# Antibody mutations against a bacterial XRE-family helix-turn-helix domain

The target was the XRE-family helix-turn-helix domain of a bacterial DNA-binding transcriptional regulator.

Target sequence: MGNTFFKEKIRRLREDKKLTMEQLAAEVNVTKSRVNMWENNGTVPRPDVLLKLARFFQVTTDDLLGNIPTTEENMRLNSIQRNLKKLTDSDLERAEAAMKLIFSDIWEEDMEKEEHGKL

Starting antibody Fv, numbered sequentially along each chain: VH: QVQLQQSGSEMARPGASVKLPCKASGDDLDDVIFHWVKQRHGHGPEWIGNIDPEQGAANYAEKFKNKVTLTVDRSSRTVYMHLSRLTSEDSAVYYCTREKGGYGRLYWGQGTSLTVSS VL: DILMTQTPLSLPVSLGDQASISCRSSQNLQEGNGNNYLEWYLQRPGQSPKLLIYKASNRASGVPDRFSGSGSGTDFTLKISRVEAEDLGIYYCFQDLELPETFGGGTKLEIK

Predicted starting complex, target first:
Amino acid sequence: MGNTFFKEKIRRLREDKKLTMEQLAAEVNVTKSRVNMWENNGTVPRPDVLLKLARFFQVTTDDLLGNIPTTEENMRLNSIQRNLKKLTDSDLERAEAAMKLIFSDIWEEDMEKEEHGKL
Amino acid sequence: QVQLQQSGSEMARPGASVKLPCKASGDDLDDVIFHWVKQRHGHGPEWIGNIDPEQGAANYAEKFKNKVTLTVDRSSRTVYMHLSRLTSEDSAVYYCTREKGGYGRLYWGQGTSLTVSS
Amino acid sequence: DILMTQTPLSLPVSLGDQASISCRSSQNLQEGNGNNYLEWYLQRPGQSPKLLIYKASNRASGVPDRFSGSGSGTDFTLKISRVEAEDLGIYYCFQDLELPETFGGGTKLEIK
């Protein structure tokens, strides 16, 4: 199966510029049938063509592929995670206990520590 | 110079399978799509399907979906058409051709004549 | 599927005659404001198809200028201004606008 996001994205971008498949193919120097495979099979082109598409449409390769960019919220989570990684196991247990106390209304226990009793 | 080399003749019995090669020489496999065409004696050509040799993605005409499988071996620069459950209806000449750019299909193999008989 | 209908089925000529072959498609072969995805091929006896015309009106490399293609949308014509012996064979129109790609039924150009 191909990349469903890419096929729908590339078709939308082409149609928004009112280009035929052949006109798009000419812009990035590929065959019309290869553009057809992008839009119908979800085939993702090799990196140099993907970069040409990104430049031509003035988007990023992540936009073409449906990658979610990092948000400000994710940056805070990453920063917190990095600092927690500096702790020893005993300090991490203390940090966890403190977070459970502060956020007791949303805290969920880790189910991975259950024994395999075939429940 | 681009050349598409096919086997000249193939013989098979009903119910068998065959694997028809189309070997490309004289050019890279980059930015090309290969197409296969069936032509029964006394009939016009029929498009079978195509294949992107870069990733092996293929499309088939509906009547060939359960008959034909297209594959590629990039190291040997060869596209293969696999025909299964052969009947006399499969006796035909099979051409490969390649698509590059928007200039039509200039390069054709010479065709493989497949005969299916008891 | 796009149906391609050629007329005539057989076209007897004398050498030096003008010949005209028609192809009609069941759907418009023009994509947006772009080209018509219609090609003409000649198949001589015992040979693979040879491209003559692509995008309805462009002669392929090495094709003599006595061959010309015209038409748009659903109606297309191939003309040969002066038929030579090497022009004898079966002519096919072909569309590659959408899958499955399809050929016309053929027009046999033969000597009277």
């Amino acid at each position: 199966m191909g990349n469903t996001f890419f096929k729908e994205k590339i078709r939308r971008l082409r149609e928004d510029k009112k280009l035929t498949m052949e006109q798009l193919a000419a812009e990035v120097n590929v065959t019309k049938s290869r553009v057809n495979m992008w839009e119908n099979n979800g085939t993702v082109p090799r990196p140099d063509v993907l970069l040409k598409l990104a430049r031509f449409f003035q988007v990023t390769t992540d936009d073409l592929l449906g990658n979610i960019p990092t948000t400000e919220e994710n940056m805070r989570l990453n920063s917190i995670q990095r600092n927690l990684k500096k702790l020893t196991d005993s300090d991490l247990e203390r940090a966890e206990a403190a977070m459970k106390l502060i956020f007791s209304d949303i805290w969920e226990e880790d189910m991975e520590k259950e024994e395999h009793g075939k429940l | 110079q681009v050349q598409l080399q096919q086997s000249g003749s193939e013989m098979a019995r009903p119910g068998a399978s065959v694997k028809l090669p189309c070997k490309a020489s004289g050019d890279d496999l980059d930015d090309v799509i290969f197409h296969w065409v069936k032509q029964r004696h006394g009939h016009g050509p029929e498009w079978i399907g195509n294949i992107d040799p870069e990733q092996g993605a293929a499309n088939y005409a509906e009547k060939f979906k359960n008959k034909v499988t297209l594959t590629v071996d990039r190291s040997s620069r060869t596209v293969y058409m696999h025909l299964s459950r052969l009947t006399s209806e499969d006796s035909a000449v099979y051409y490969c051709t390649r698509e590059k750019g928007g200039y039509g299909r200039l390069y054709w193999g010479q065709g493989t004549s497949l005969t299916v008989s008891s | 599927d796009i149906l391609m209908t050629q007329t005539p089925l057989s076209l007897p000529v004398s050498l030096g005659d003008q010949a005209s072959i028609s192809c009609r498609s069941s759907q418009n072969l023009q994509e947006g404001n772009g080209n018509n995805y219609l090609e003409w091929y000649l198949q001589r006896p015992g040979q693979s198809p040879k491209l003559l015309i692509y995008k309805a009106s462009n002669r392929a490399s090495g094709v003599p200028d006595r061959f010309s293609g015209s038409g748009s949308g659903t109606d297309f014509t191939l003309k040969i201004s002066r038929v030579e012996a090497e022009d004898l064979g079966i002519y096919y129109c072909f569309q590659d606008l959408e899958l499955p790609e399809t050929f016309g039924g053929g027009t046999k150009l033969e000597i009277k």

All structures and binding effects described here were computed, and none were measured.

## Heavy-chain p.Gly101Pro and light-chain p.Gly34His

Heavy-chain p.Gly101Pro with light-chain p.Gly34His was predicted to be beneficial. In CDR-H3, Gly101 had only grazed target Thr31, whereas proline lay against the target's Asn29, Val30 and Thr31. In CDR-L1, Gly34 had made no lasting contact, but histidine reached target Thr20 and Gln23. Both rings added contact surface, and replacing glycine may also have steadied the loops, though their contributions could not be separated. This design became the parent sequence.

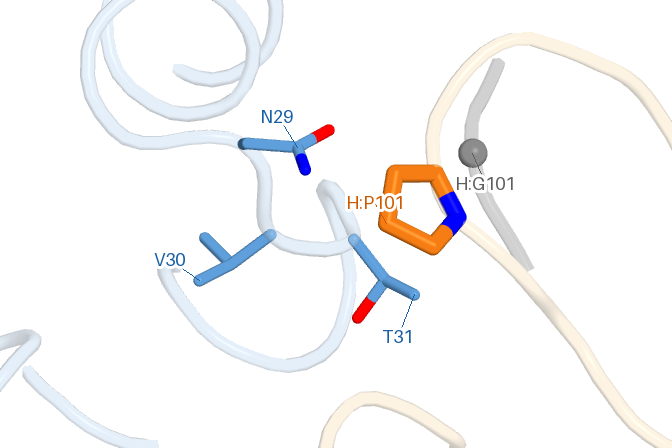
Heavy-chain p.Gly101Pro is shown with the old residue in gray, the new one in orange and target Asn29, Val30 and Thr31 in blue. In every panel, a dashed line is a polar contact in that particular model; the text counts only contacts that most of the models share.

## Heavy-chain p.Gln55Asp and p.Lys100Tyr

The heavy-chain mutations p.Gln55Asp and p.Lys100Tyr were together predicted to be strongly deleterious. In the parent sequence, CDR-H2 Gln55 rested on target Thr43 and hydrogen-bonded to the backbone of Val44, while CDR-H3 Lys100 brushed target Thr31. The mutant could not be placed reliably on the target. Aspartate is shorter than glutamine and lacks its hydrogen-bond donor, but the tyrosine could also have been responsible.

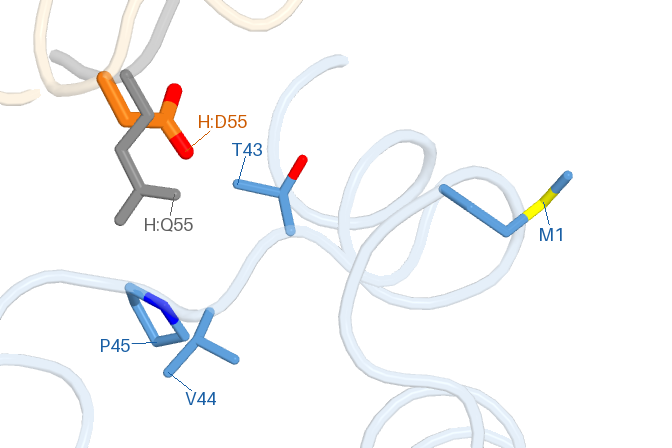
Heavy-chain p.Gln55Asp is shown with target Met1, Thr43, Val44 and Pro45.

## Heavy-chain p.Glu99Gln and p.Pro101Val

A strongly deleterious effect was predicted for heavy-chain p.Glu99Gln with p.Pro101Val. Glu99 had touched target Thr31 and hydrogen-bonded to both the side chain and backbone of Ser33, while Pro101 covered the adjacent target loop. No dependable complex emerged for the mutant. Losing either the carboxylate, a strong hydrogen-bond acceptor, or proline's rigidity might have unsettled CDR-H3.

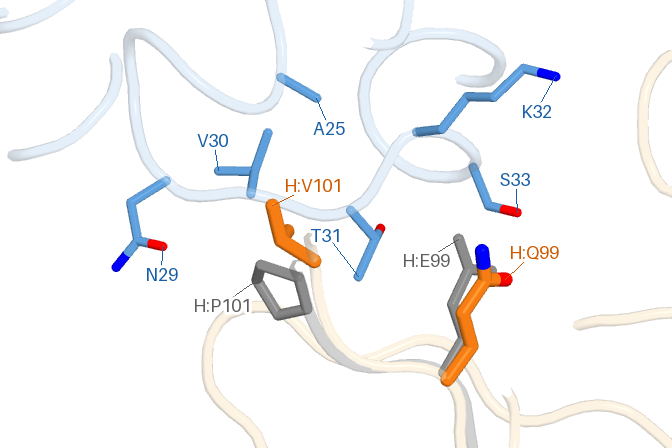
Heavy-chain p.Glu99Gln and p.Pro101Val are overlaid on the earlier design's pose, near target Ala25 and the stretch from Asn29 to Ser33.

## Heavy-chain p.Ile33Leu

Heavy-chain p.Ile33Leu was predicted to be deleterious. Isoleucine at this CDR-H1 position had nestled against target Thr31, Ser33, Arg34 and Met37, of which leucine kept Ser33 and Met37. Heavy-chain Glu99 also lost its bond to the target Ser33 backbone, and small gains on the light chain did not compensate. Since the two side chains are isomers, shape probably mattered here. The parent sequence was retained.

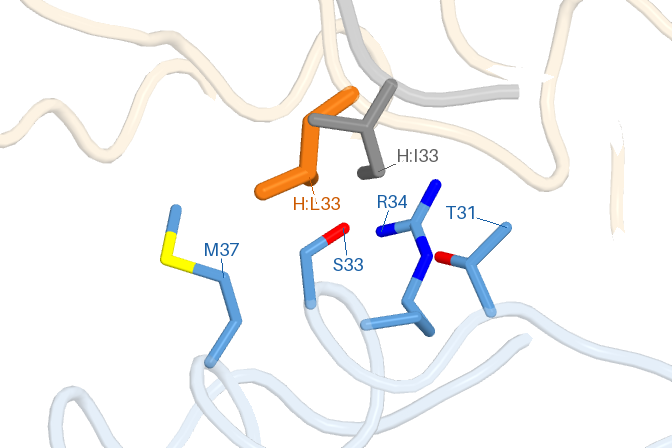
Heavy-chain p.Ile33Leu is shown beside target Thr31, Ser33, Arg34 and Met37.

## Heavy-chain p.Asp30Thr, p.Gly102Arg and p.Gly104Glu

Combining heavy-chain p.Asp30Thr, p.Gly102Arg and p.Gly104Glu was predicted to be beneficial. CDR-H1 position 30 skimmed target Arg46 before and after. In CDR-H3, Arg102 gained a faint touch with target Ala26 and Asn29, while position 104 still made no steady contact. Elsewhere, light-chain Tyr37 gained a hydrogen bond to target Glu22, and heavy-chain Glu99 fitted less closely against target Ser33.

These contacts explained little, although replacing the glycines may have restrained the loop. All three mutations entered the parent sequence.

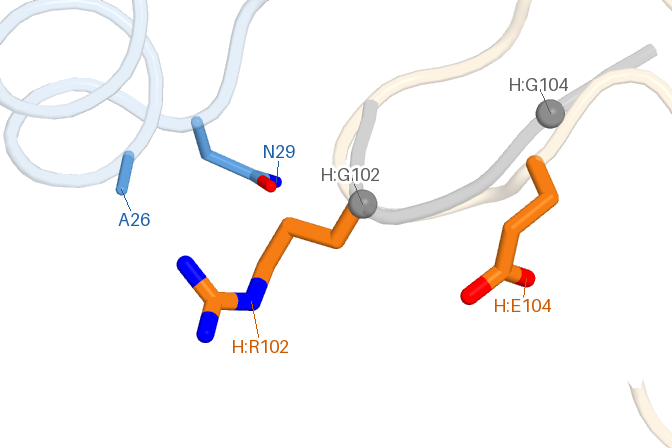
Heavy-chain p.Gly102Arg and p.Gly104Glu are shown with target Ala26 and Asn29.

## Light-chain p.Tyr37Met

For light-chain p.Tyr37Met, the predicted effect was beneficial. Tyrosine in CDR-L1 had lain against target Glu22 and Lys32 and hydrogen-bonded to Glu22. Methionine kept the packing without that bond. Light-chain Lys55 now also pressed against target Glu22, although light-chain Glu31 came close to the same negative charge. A flexible, nonpolar side chain may have suited the hydrocarbon stems of the target's Glu22 and Lys32 better than a rigid ring. Met37 was carried forward.

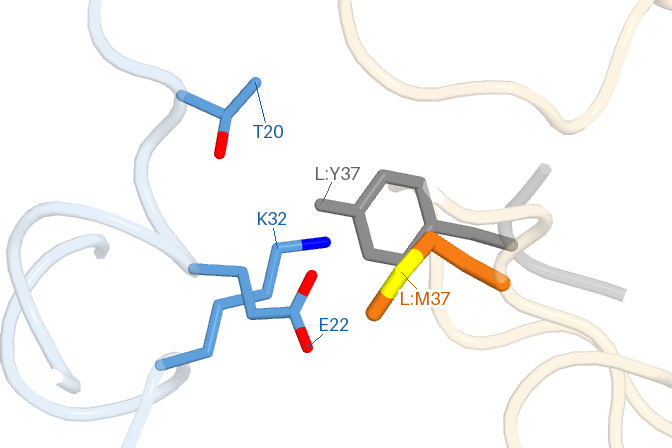
Light-chain p.Tyr37Met is shown among target Thr20, Glu22 and Lys32.

## Heavy-chain p.Asp31Gln and light-chain p.Glu101Tyr

Heavy-chain p.Asp31Gln paired with light-chain p.Glu101Tyr was predicted to be deleterious. CDR-H1 Asp31 had formed salt bridges with target Arg34 and Arg46, which the neutral glutamine merely brushed. Light-chain position 101, in CDR-L3, stayed in marginal contact with target Ser33, and light-chain Leu97 lost its backbone bond to target Lys32. The missing salt bridges offered a plausible cause, but the tyrosine's share was unknown. Neither mutation was kept.

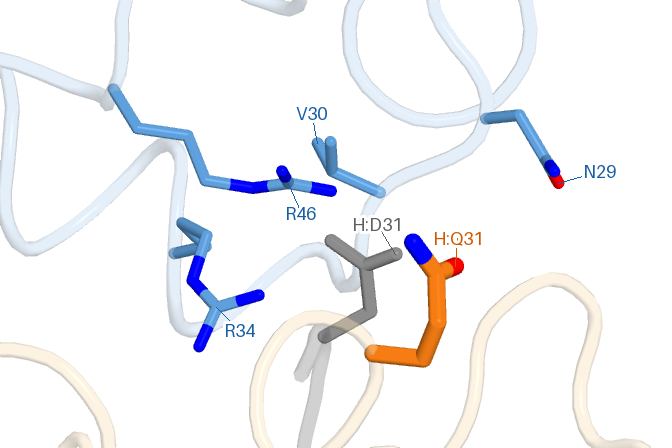
Heavy-chain p.Asp31Gln is shown near target Asn29, Val30, Arg34 and Arg46.

## Heavy-chain p.Ile33Leu and p.Pro101Gly with light-chain p.Glu101Tyr

Heavy-chain p.Ile33Leu and p.Pro101Gly, together with light-chain p.Glu101Tyr, were predicted to be strongly deleterious. Leucine added a contact with target Arg34, and tyrosine hydrogen-bonded to target Ser33. Glycine, however, gave up proline's coverage of target Asn29 to Thr31. Heavy-chain Asp31 lost its salt bridge to target Arg34, and heavy-chain Glu54 lost those to Arg34 and Arg46. These losses may have outweighed the scattered new contacts.

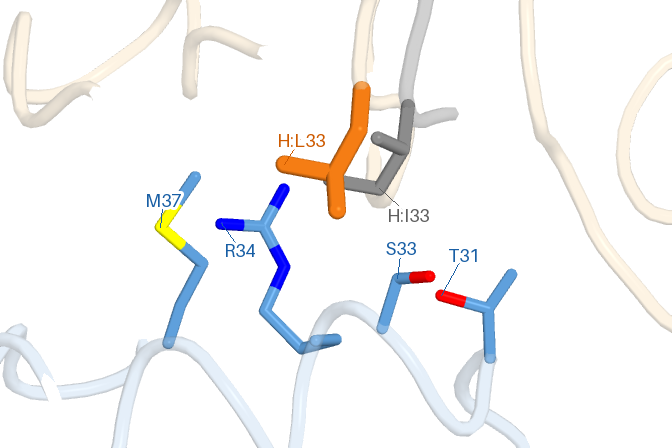
Heavy-chain p.Ile33Leu is drawn with target Thr31, Ser33, Arg34 and Met37.

## Heavy-chain p.Glu99Thr

On its own, heavy-chain p.Glu99Thr was predicted to be strongly deleterious. Glutamate's hydrogen bonds to target Ser33 disappeared, leaving threonine in only slight contact with Thr31 and Ser33. Light-chain Asn35 also lost its bond to target Glu22, while new bonds to the target backbone elsewhere did not offset the damage. Taken with the earlier glutamine design, this suggested that the position needed both reach and negative charge.

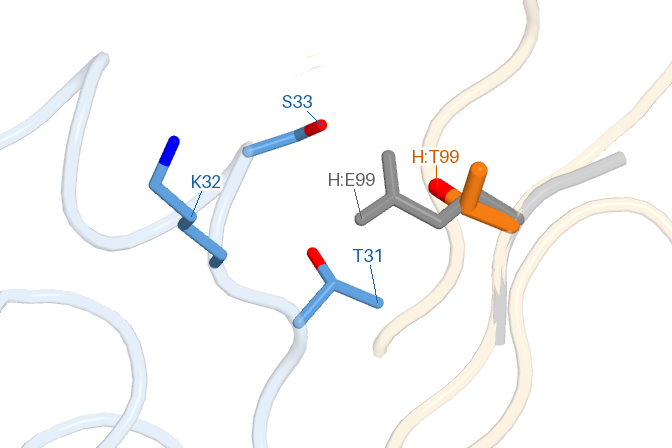
Heavy-chain p.Glu99Thr is shown facing target Thr31, Lys32 and Ser33.

## Heavy-chain p.Ile33Leu and light-chain p.Glu101Tyr

The prediction for heavy-chain p.Ile33Leu with light-chain p.Glu101Tyr was strongly deleterious. Leucine kept the contacts with target Ser33 and Met37 and added Arg34, while tyrosine turned a glancing contact with target Ser33 into a hydrogen bond. These apparent gains did not explain the outcome. Heavy-chain Pro101 was intact this time, so a large penalty did not require its removal.

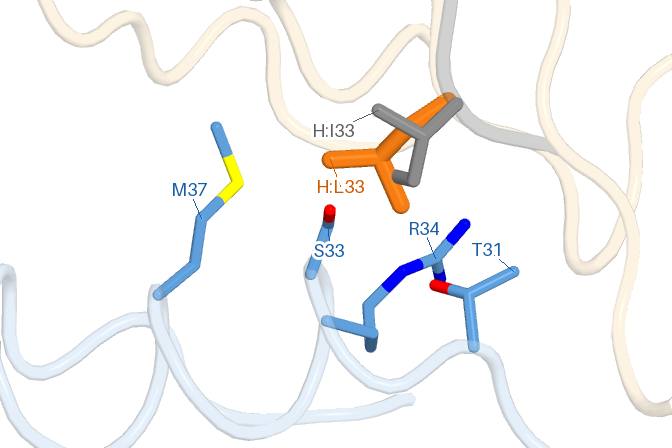
Heavy-chain p.Ile33Leu appears alongside target Thr31, Ser33, Arg34 and Met37.

## Heavy-chain p.Ile51Thr and p.Tyr103Pro with light-chain p.Leu99Ile

Heavy-chain p.Ile51Thr and p.Tyr103Pro with light-chain p.Leu99Ile were predicted to be neutral. Before and after, heavy-chain position 51 only skirted target Met37, heavy-chain position 103 made no lasting contact, and light-chain position 99 grazed target Asn36. Elsewhere, some hydrogen bonds were lost and other contacts formed. The peripheral location of these sites may explain the tolerance. The parent sequence stayed unchanged.

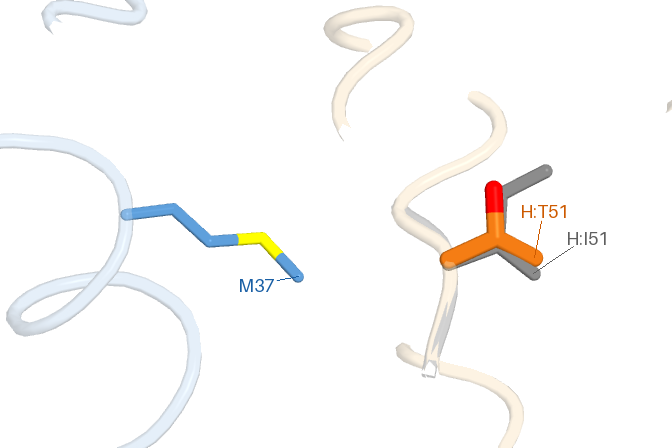
Heavy-chain p.Ile51Thr is shown next to target Met37.

## Heavy-chain p.Gln55Tyr

A deleterious effect was predicted for heavy-chain p.Gln55Tyr. Glutamine's hydrogen bond to the target Val44 backbone gave way to one with the Arg46 backbone, and the ring settled against Thr43 and Pro45. Heavy-chain Val32 lost its backbone bond to target Arg34. Alongside the aspartate design, this hinted that glutamine's length and amide suited this target loop.

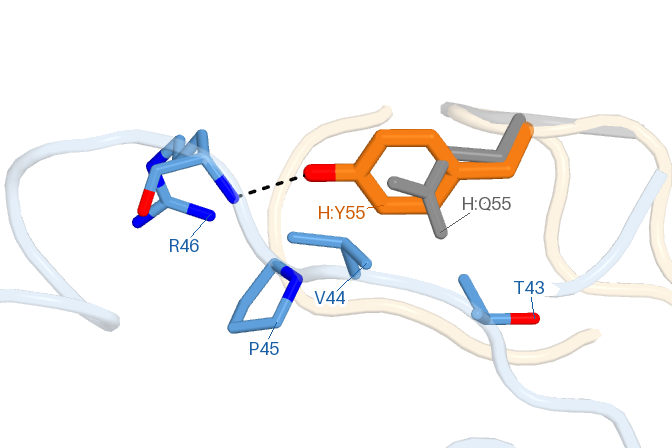
Heavy-chain p.Gln55Tyr is shown along target Thr43, Val44, Pro45 and Arg46.

## Heavy-chain p.Ile33Tyr and p.Pro101Asp

Together, heavy-chain p.Ile33Tyr and p.Pro101Asp were predicted to be strongly deleterious. Isoleucine had sat against target Ser33 and Met37, and proline against target Asn29 to Thr31. The mutant yielded no trustworthy binding arrangement. Tyrosine may have crowded the target helix, or aspartate may have placed a charge where a compact nonpolar ring had fitted.

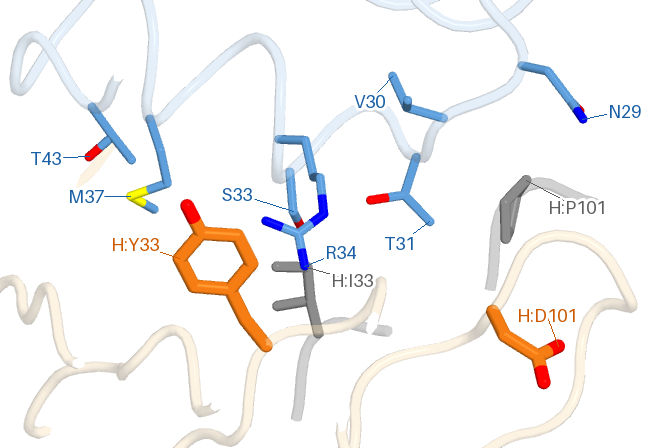
Heavy-chain p.Ile33Tyr and p.Pro101Asp are shown near target Asn29, Val30, Thr31, Ser33, Arg34, Met37 and Thr43.

## Heavy-chain p.Ile33Tyr and p.Pro101Asp with light-chain p.Leu99Thr

Heavy-chain p.Ile33Tyr and p.Pro101Asp plus light-chain p.Leu99Thr were predicted to be strongly deleterious relative to the parent sequence. Once more, the antibody's position on the target was uncertain. Light-chain Leu99 had made only fleeting contact with target Asn36, and a smaller, polar residue there did not rescue the heavy-chain pair.

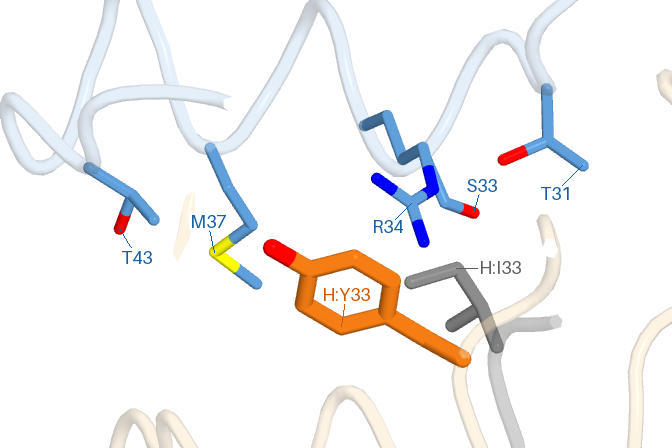
Heavy-chain p.Ile33Tyr is shown with target Thr31, Ser33, Arg34, Met37 and Thr43.

## Light-chain p.Asp96Gly and p.Glu101Tyr

Light-chain p.Asp96Gly with p.Glu101Tyr was predicted to be deleterious. Position 96 bonded to target Lys32 through its own backbone, so glycine preserved the interaction, and position 101 still only brushed target Ser33. The contacts left the result unexplained. Possible causes included a looser CDR-L3 or less negative charge near target Lys32.

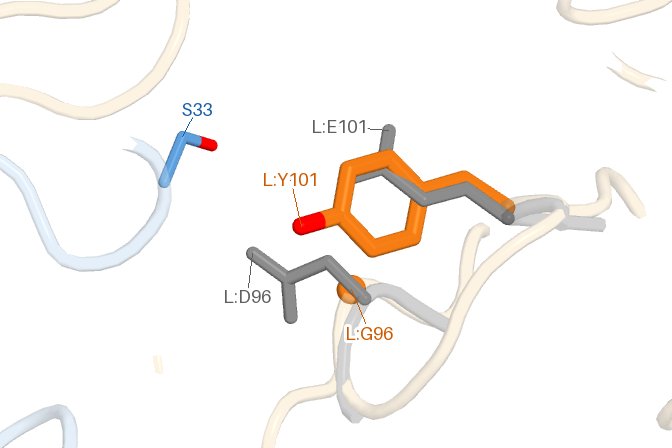
Light-chain p.Asp96Gly and p.Glu101Tyr are shown with target Ser33.

## Heavy-chain p.Ile33Leu

Alone in the current parent sequence, heavy-chain p.Ile33Leu was predicted to be deleterious. Leucine touched target Arg34 as well as Ser33 and Met37, and light-chain Glu31 gained a bond to the target Glu22 backbone. Leucine had thus fared worse whether it lost or gained neighbors, suggesting a preference for isoleucine's branching. The penalty was smaller than with light-chain p.Glu101Tyr added, implicating that tyrosine too.

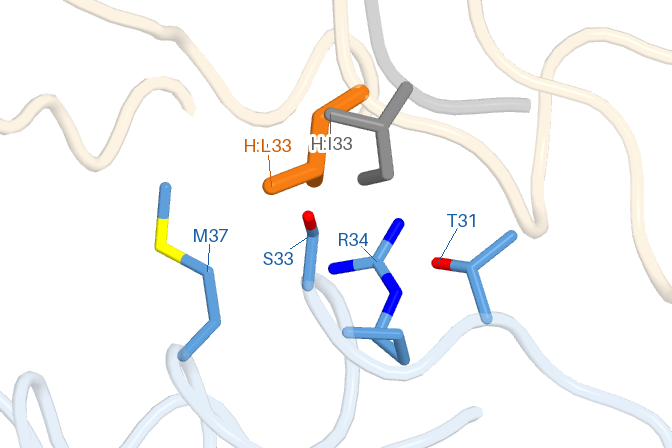
Heavy-chain p.Ile33Leu is shown against target Thr31, Ser33, Arg34 and Met37.

## Heavy-chain p.Asp31Asn and p.Ala57Arg

Heavy-chain p.Asp31Asn with p.Ala57Arg was predicted to be strongly deleterious. Asparagine exchanged the salt bridges to target Arg34 and Arg46 for a hydrogen bond to the Asn29 backbone. CDR-H2 Ala57 had lightly touched target Met37, Asn41 and Thr43, whereas arginine contacted the target's N-terminal Met1. Both mutations made the antibody less negative near the target's arginines, which may have weakened the attraction.

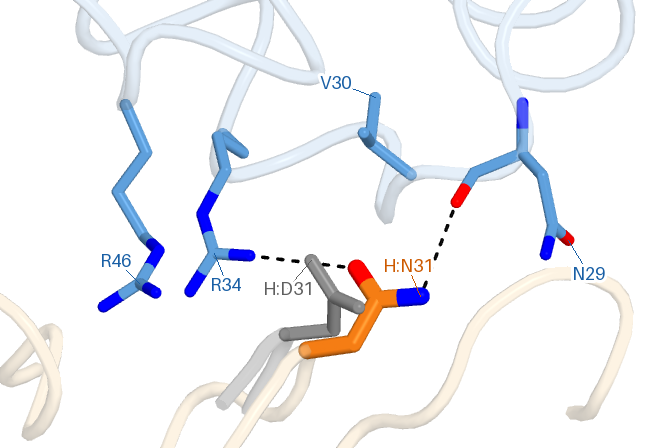
Heavy-chain p.Asp31Asn is shown near target Asn29, Val30, Arg34 and Arg46.

## The best design and what the target favored

The best design combined heavy-chain p.Asp30Thr, p.Gly101Pro, p.Gly102Arg and p.Gly104Glu with light-chain p.Gly34His and p.Tyr37Met. Its predicted binding was far better than that of the starting antibody, and its interface was modelled with moderate confidence.

Final sequence: VH: QVQLQQSGSEMARPGASVKLPCKASGDDLTDVIFHWVKQRHGHGPEWIGNIDPEQGAANYAEKFKNKVTLTVDRSSRTVYMHLSRLTSEDSAVYYCTREKPRYERLYWGQGTSLTVSS VL: DILMTQTPLSLPVSLGDQASISCRSSQNLQEGNHNNMLEWYLQRPGQSPKLLIYKASNRASGVPDRFSGSGSGTDFTLKISRVEAEDLGIYYCFQDLELPETFGGGTKLEIK

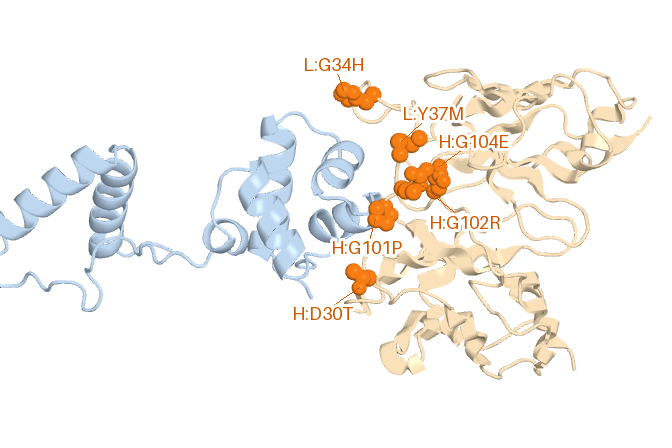
The whole final complex is shown with the target in pale blue, the antibody in pale orange and side chains that differ from the start as orange spheres.

On the heavy chain, the predictions favored acidic Asp31, Asp52 and Glu54 around target Arg34 and Arg46, although only Asp31 was varied, and never alone. Single mutations supported isoleucine at 33 against target Ser33 and Met37, glutamine at 55 for the target Val44 backbone, and glutamate at 99 for target Ser33. Proline at 101 appeared to suit the target loop from Asn29 to Thr31.

On the light chain, the predictions favored flexible, nonpolar Met37 against target Glu22 and Lys32. Asn35 and Lys55 supplied polar partners for target Glu22, and the backbones of Asp96 and Leu97 held target Lys32. His34 reached target Thr20 and Gln23, though its benefit was never isolated.

The predictions argued against reshaping heavy-chain Ile33, shortening heavy-chain Glu99, or putting tyrosine at heavy-chain 55. Less directly, they disfavored neutralizing heavy-chain Asp31, replacing heavy-chain Pro101, or putting tyrosine at light-chain 101, even when a mutation brought a new hydrogen bond.